# Editing a minibinder against ribosomal protein uS17

The target was the bacterial small ribosomal subunit protein uS17.

Target sequence: MAEEASNSTRNKRKDLTGVVTSRSGDKSVKVTFFYKIAHPAYRKEVKRKTVVHVHDEKNECGVGDKVEIMETRPLSKLKRWRIVRILEKAPTVGV

Starting binder sequence: GNDDDEPALELEFMVPKRILREVILAVKRRLMRNRKLIKSVFIPAWPNKKDPNYYDISVQVTFQPGISEKEMYEVYDLVMRVAKEEIKLHQ

This is the structural model for those sequences.
Amino acid sequence: MAEEASNSTRNKRKDLTGVVTSRSGDKSVKVTFFYKIAHPAYRKEVKRKTVVHVHDEKNECGVGDKVEIMETRPLSKLKRWRIVRILEKAPTVGV
Amino acid sequence: GNDDDEPALELEFMVPKRILREVILAVKRRLMRNRKLIKSVFIPAWPNKKDPNYYDISVQVTFQPGISEKEMYEVYDLVMRVAKEEIKLHQ
């Protein structure tokens, strides 16, 4: 049982956490995620960022929301990802 | 893909809820003065999981094209200084 789960999940899809940085149309958002460059002597955190086009089937994401996304089959020329869940909603009173 | 990857700065700070808006606006304003090195600033915020009187902010800086490694570290120091000063000032 554990062996099957390990084999079936290791090499399929990426699950990433990112922040919604804009809505780009009906059921479409842009999500930005950051990752560290592997560098053993690195003391100050300078990262790389990637912006991806993400499908938001329910139109539920707002700018600033922290979301989990997953790679999926291409839904359009640019959309290769979909929203899995909203982890944190951006506050409406803050910014 | 790789064409969309670019160097960036992302630093997190804990901010009391009562001063959240003021700190975000001031930090963004001060950082955007540096148009030579900074292309854009985005500062999302979320309630702190441990203490609801605080928010975590993520100060996200997109650099101008052609920025050097030394210049990226200068921006790092700028963000640290500006964020800490504004949080202290607004207490």

All structures and binding outcomes here are computational predictions, and none has been measured.

## Variant 1: P7→V + E10→P + K49→D + M72→V

The predicted effect was strongly negative, and the starting design remained the incumbent. No reliable binding arrangement emerged. In the binder's first strand, E10 had rested against target F34 and formed a salt bridge with target K47. Proline lacks both that charge and a backbone NH, so it may have disrupted the strand. Binder M72 had touched target V46, while binder P7 and K49 had only grazed the target.

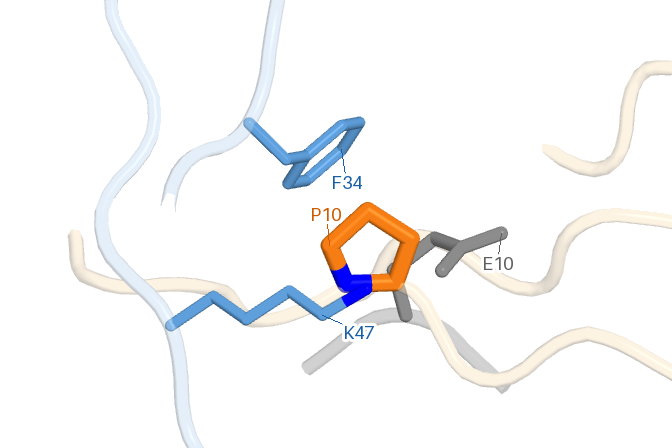
E10→P overlaid on the earlier pose near target F34 and K47, with the old side chain gray, the new one orange and target residues blue. Throughout, dashed lines are the polar contacts of just the one model drawn; the description keeps to bonds found in a majority of the models.

## Variant 2: Y55→W + Q60→W

This pair was predicted to be roughly neutral and was not kept. Binder W55 met target P91 just as tyrosine had. In the fourth strand, Q60 had touched target F34, and the larger W60 also covered target V19, T21 and T32. However, binder F42 and P44 lost target V19, and binder T62 lost its hydrogen bond to target K49. Gains and losses may have cancelled.

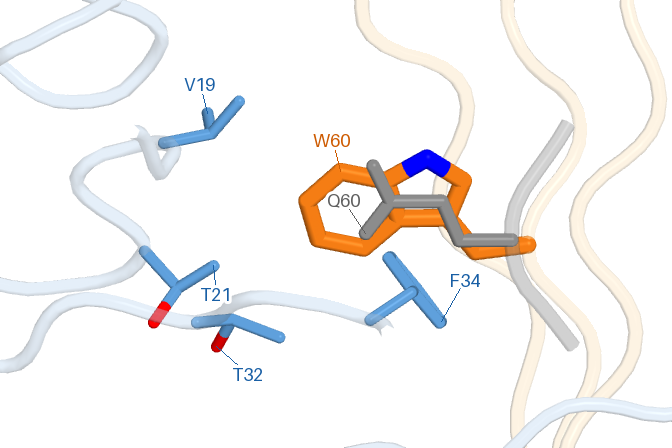
Q60→W beside target V19, T21, T32 and F34.

## Variant 3: E10→K + T62→V

A large negative effect was predicted, with no dependable pose. Binder E10 had paired with target K47, and lysine would put like charges together there. Valine resembles threonine in shape but lacks the hydroxyl through which binder T62 could hydrogen-bond to target K49. Either change could have been responsible.

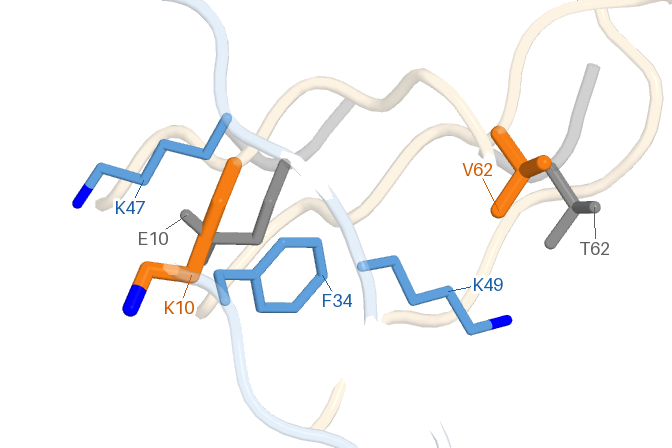
E10→K and T62→V near target F34, K47 and K49.

## Variant 4: E10→Q + M14→K + E69→I + H90→L

The predicted effect was positive, and all four edits entered the new incumbent. Binder Q10 kept target F34, exchanged the salt bridge to target K47 for a hydrogen bond, and gained a backbone hydrogen bond with target E45. Binder L9 and L11 also settled against that glutamate. In the second helix, I69 reached target Y42, where E69 had made no lasting contact. Binder positions 14 and 90 had no persistent partners before or after.

Longer strand pairing and the new nonpolar contact may have outweighed the loss of target K44 by binder Y73 and Y76, although no edit was isolated.

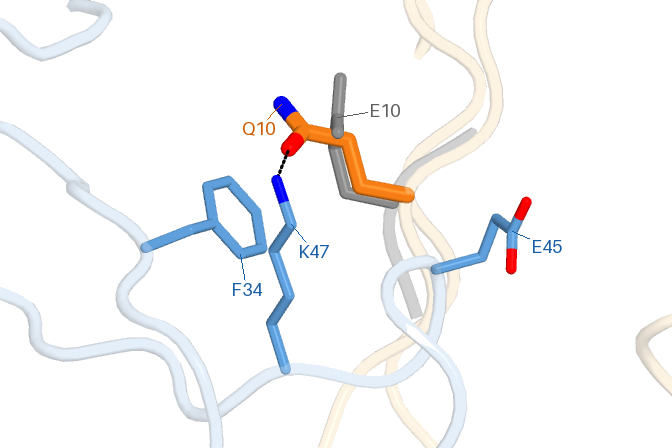
E10→Q beside target F34, E45 and K47.

## Variant 5: P44→A + K49→G

These loop edits had a sharply negative predicted effect, and the binder could not be placed with confidence. In the incumbent, binder P44 lay against target V19 and binder K49 formed a salt bridge with target E88. Glycine removed that charge, and both substitutions would allow more backbone motion, possibly loosening the region around binder W46.

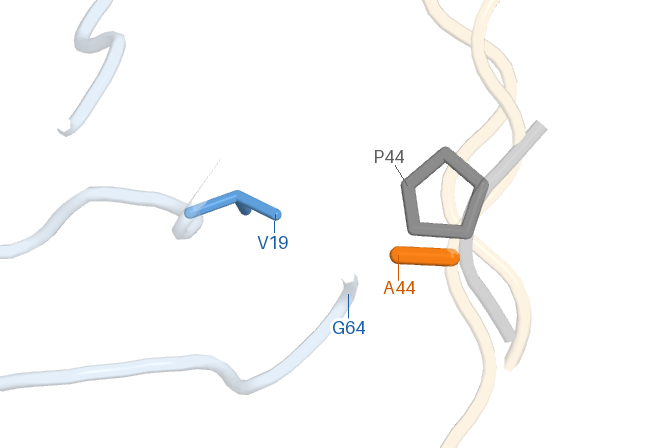
P44→A near target V19 and G64.

## Variant 6: L9→W + W46→K

The prediction was heavily negative, leaving no credible complex. Binder W46, in the third strand, had lain across target V19, K66 and E88 and hydrogen-bonded to the backbone of target G64. Lysine would lose that broad ring surface and bring positive charge near target K66. Tryptophan may also have been too bulky where binder L9 had met target E45.

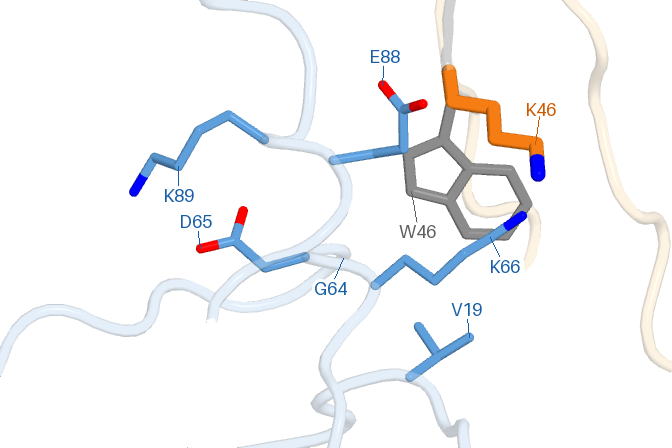
W46→K overlaid on the earlier pose near target V19, G64, K66 and E88.

## Variant 7: D5→Y + Q10→H + I69→Y + M72→V

Together these gave a strongly negative predicted effect and no settled pose. Binder D5, in the N-terminal loop, had hydrogen-bonded to target Y35 and T50, and Q10 to target E45 and K47. Binder I69 and M72 had both leaned on target Y42. Because the edits disturbed the loop, strand and helix at once, the cause could not be located.

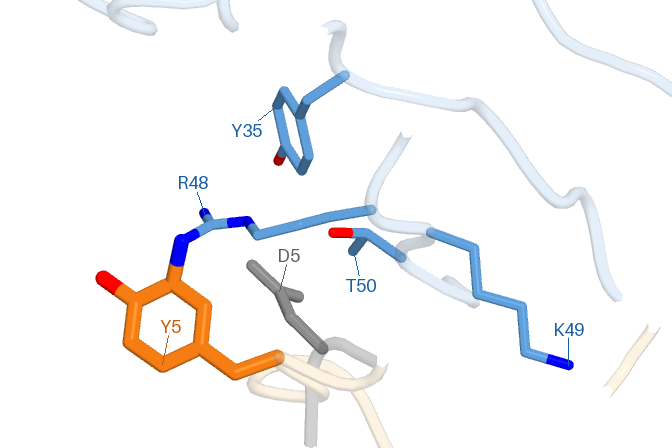
D5→Y near target Y35, R48, K49 and T50.

## Variant 8: D5→L + R21→M

Here the predicted effect was negative, and the incumbent stood. Binder L5 touched target Y35, R48 and T50 but could not reproduce aspartate's side-chain hydrogen bonds, a plausible cost at this polar site. Binder position 21 had no lasting contact in either form. The first strand also lost target E45, while the second helix regained target K44 and V46.

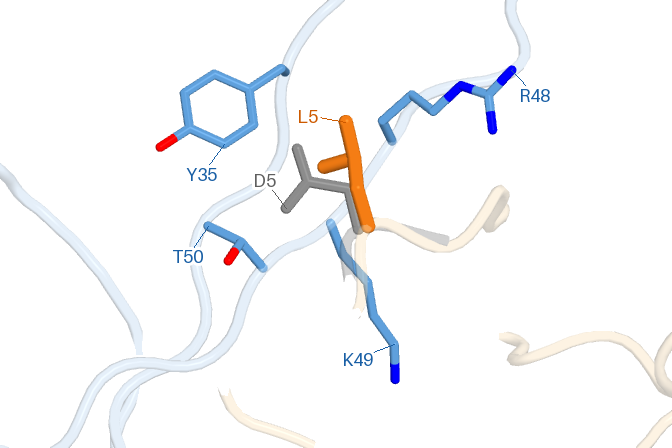
D5→L beside target Y35, R48, K49 and T50.

## Variant 9: D5→S + K49→R

The predicted effect was negligible, so neither edit was carried forward. Binder S5 kept a hydrogen bond to target Y35 and bonded to target R48 in place of T50. Binder R49 only brushed target E88, where lysine had formed a salt bridge.

The contacts with target E45 vanished as in variant 8, this time without a penalty. That suggested that hydrogen bonding at position 5 mattered more than those contacts, and that negative charge there was dispensable.

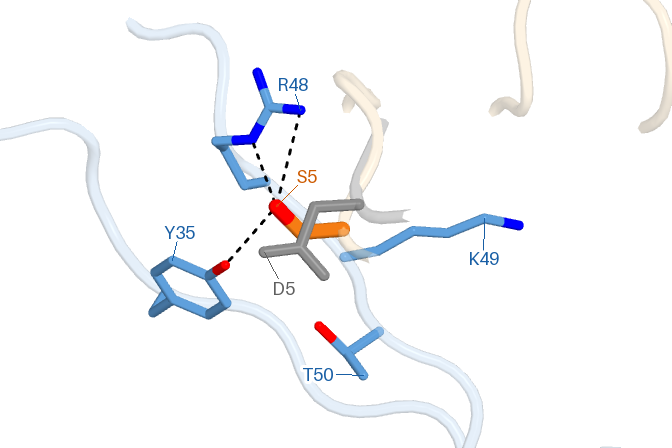
D5→S beside target Y35, R48, K49 and T50.

## Variant 10: A8→I + F42→L

The outcome predicted for this pair was very negative, with no trustworthy docking. Binder A8 had paired its backbone with target K47 and nestled against target K49, where a branched isoleucine might crowd the strands. In the second strand, binder F42 had spanned target V19, T21 and V63, which the smaller leucine might cover less well.

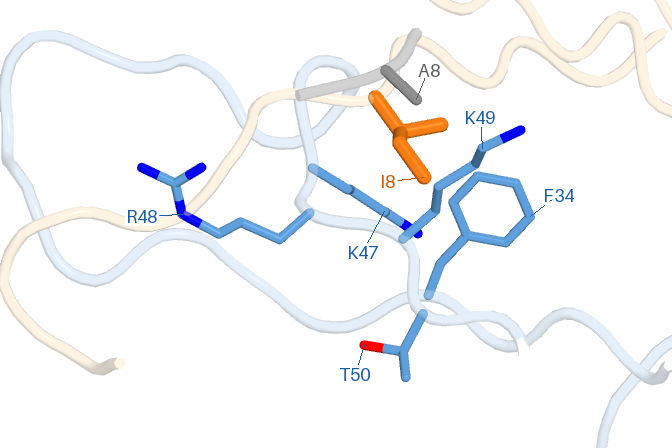
A8→I overlaid on the earlier pose near target F34, K47 and K49.

## Variant 11: Q60→M + I69→E

A strongly negative effect was predicted, and the pose became uncertain. Binder Q60 had touched target F34, and I69 had touched target Y42. Restoring glutamate probably gave up the latter contact, but the starting design had docked with E69, and methionine seems chemically compatible with a phenylalanine neighbor. The contacts did not explain so large a drop.

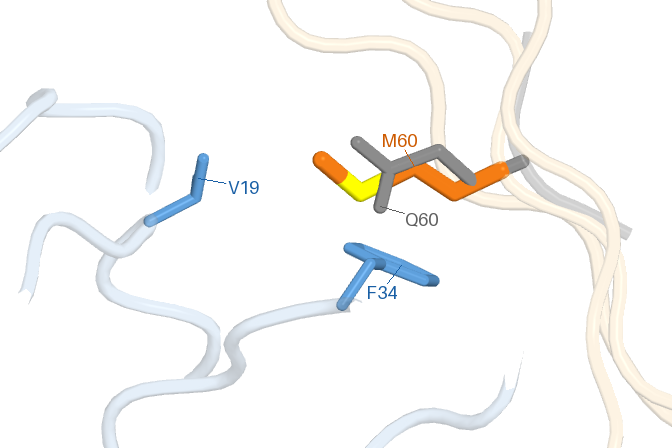
Q60→M near target V19 and F34.

## Variant 12: P7→E + Y73→D

The predicted effect was negative, and the pair was dropped. Binder position 7 only skimmed target K47 and R48 with either residue. In the second helix, Y73 had rested against target R43 and V46 and hydrogen-bonded to the R43 backbone. D73 instead touched target Y42 and formed a salt bridge with target K44, while the first strand lost target E45. The exposed charge pair may have been a poor exchange for tyrosine's broader surface.

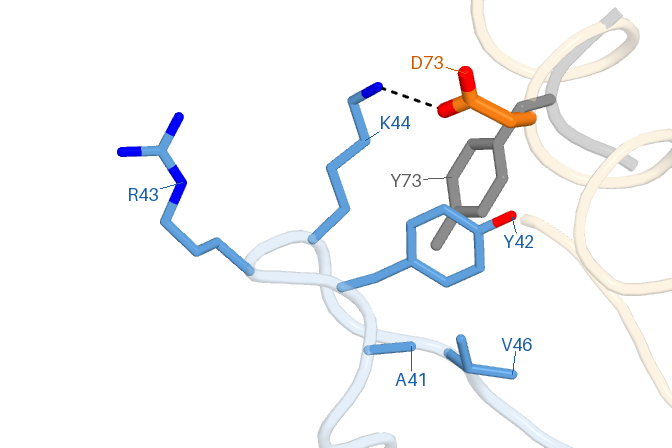
Y73→D among target Y42, R43, K44 and V46.

## Variant 13: Q10→N + P44→R + A45→G + Y73→R

This combination had a large negative predicted effect and yielded no convincing arrangement. Binder N10 would have less reach toward target F34 and K47 than glutamine. Replacing binder P44, which touched target V19, and A45, which grazed target A90 and P91, may have loosened the backbone before W46. Binder R73 would bring positive charge to where tyrosine had met target R43. Their separate contributions were unresolved.

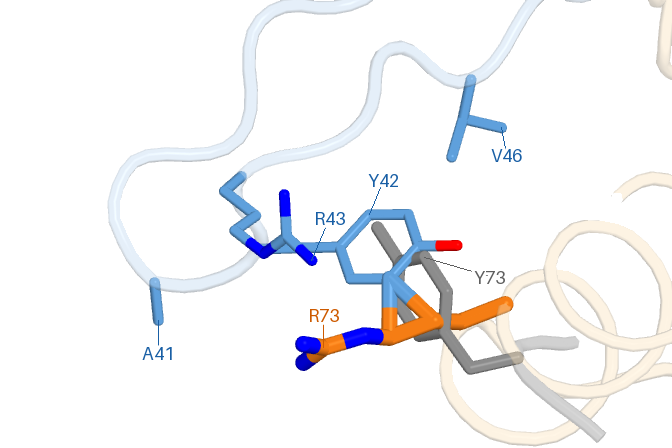
Y73→R near target Y42, R43 and V46.

## Variant 14: Q10→Y + Q60→W

The predicted effect was positive, and both edits passed into the incumbent. Binder Y10 gave up glutamine's hydrogen bond to target K47 but lay against that lysine and target F34, keeping the backbone bond with target E45. Binder W60 extended from target F34 to V19 and T32.

Added aromatic coverage may have outweighed the loss of the D5, P44 and W46 interactions with target Y35, V19 and G64, respectively. Since W60 had also appeared in neutral variant 2, it could not be credited alone.

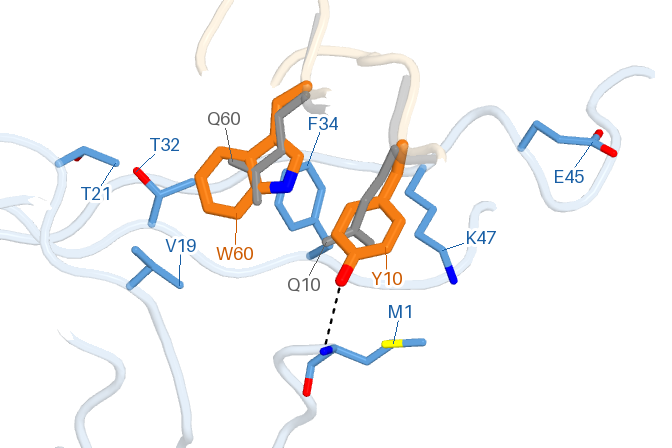
Q10→Y and Q60→W beside target V19, T32, F34, E45 and K47.

## Variant 15: N2→I + Y55→G

The predicted effect turned out strongly negative, with no reliable placement of the binder. Its N2 had made no sustained target contact, whereas Y55 had rested against target P91. Glycine would remove that ring contact and tends to destabilize strands, making position 55 the likelier, though unproven, cause.

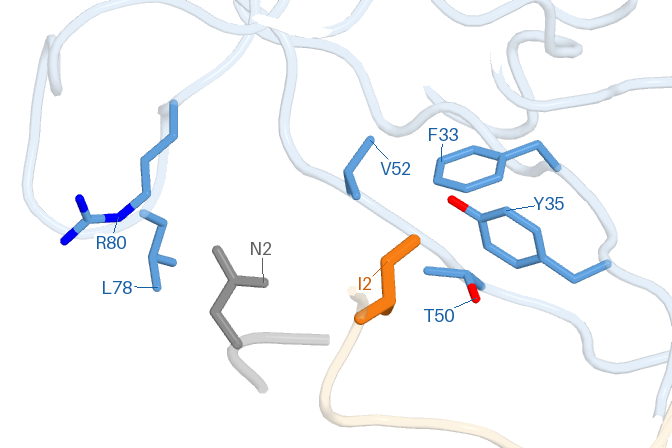
N2→I overlaid on the earlier pose near target F33, Y35, T50 and V52.

## Variant 16: D3→T + R21→L + W46→G + W60→Y

These edits were strongly negative in the prediction, and no well-defined complex formed. Binder W46 had covered target V19, K66 and E88, and W60 had covered target V19, T32 and F34. Deleting one ring system and shrinking the other probably stripped much of the nonpolar interface. Binder D3 had touched target V51 and V52, and R21 had grazed target V93 and G94, so those edits may have contributed.

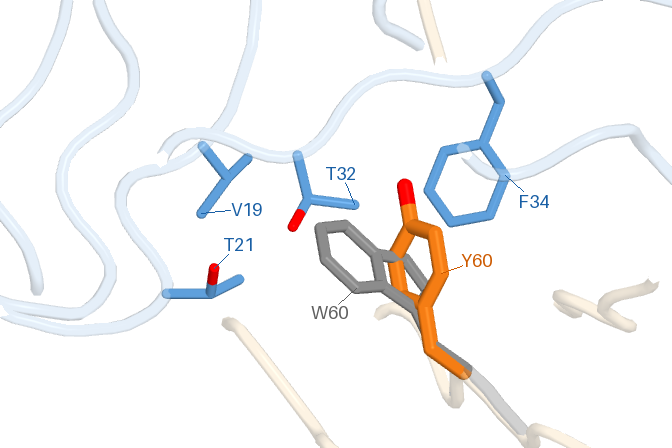
W60→Y overlaid on the earlier pose near target V19, T21, T32 and F34.

## Variant 17: P7→E + L9→H

A positive effect was predicted, and this variant became the incumbent. The pose shifted: binder H9 lay against target K47, whereas L9 had met target E45. Binder E7 made only glancing contact with target K47 and R48, as in variant 12. Binder D5 regained its hydrogen bond to target Y35 and touched target K49, while Y10 and L11 lost target E45 and M72 lost target Y42.

Better seating of the N-terminal loop may explain the gain, but the two edits were not separated.

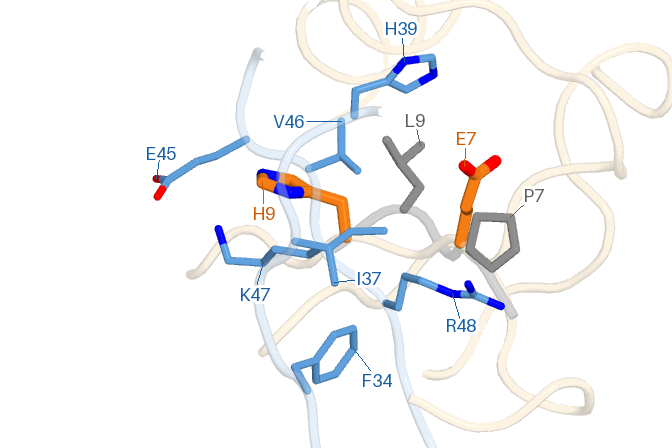
P7→E and L9→H near target F34, E45, V46, K47 and R48.

## The resulting design

Variant 17 was the best overall, with a confidently modelled interface and a strongly positive predicted effect relative to the start. It carried P7→E + L9→H + E10→Y + M14→K + Q60→W + E69→I + H90→L.

Final binder sequence: GNDDDEEAHYLEFKVPKRILREVILAVKRRLMRNRKLIKSVFIPAWPNKKDPNYYDISVWVTFQPGISIKEMYEVYDLVMRVAKEEIKLLQ

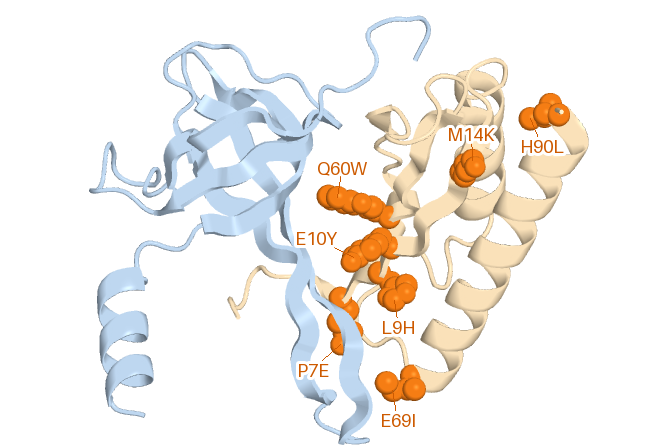
The final complex, with the target pale blue, the binder pale orange and side chains that differ from the start as orange spheres.

## What the predictions favored against uS17

The predictions favored a binder strand paired edge to edge with the target, joining the backbones of binder E6 and A8 to target K49 and K47. Position 8 stayed small, and E6 added a salt bridge to target K49. Just before the strand, position 5 appeared to need a small hydrogen-bonding residue near target Y35, either aspartate or serine. Pairing with target E45 proved dispensable.

They also favored broad aromatic coverage of the target's sheet. Binder Y10 and W60 met target F34, while F42, W46 and W60 surrounded target V19. At the margins, binder Y55 met target P91, nonpolar I69 met target H39 and Y42, and M72 met target V46. Binder K49 paired with target E88, and T62 hydrogen-bonded to target K49.

Disfavored variants included those that removed the rings at binder positions 42, 46, 55 or 73, replaced P44, enlarged A8, put leucine or tyrosine at 5, or put proline, lysine, histidine or asparagine at 10. Every variant combined edits, so these cautions apply most firmly to the combinations tried. Overall, the predictions favored preserving the strand pairing and its polar anchors while extending aromatic contact around target V19 and F34.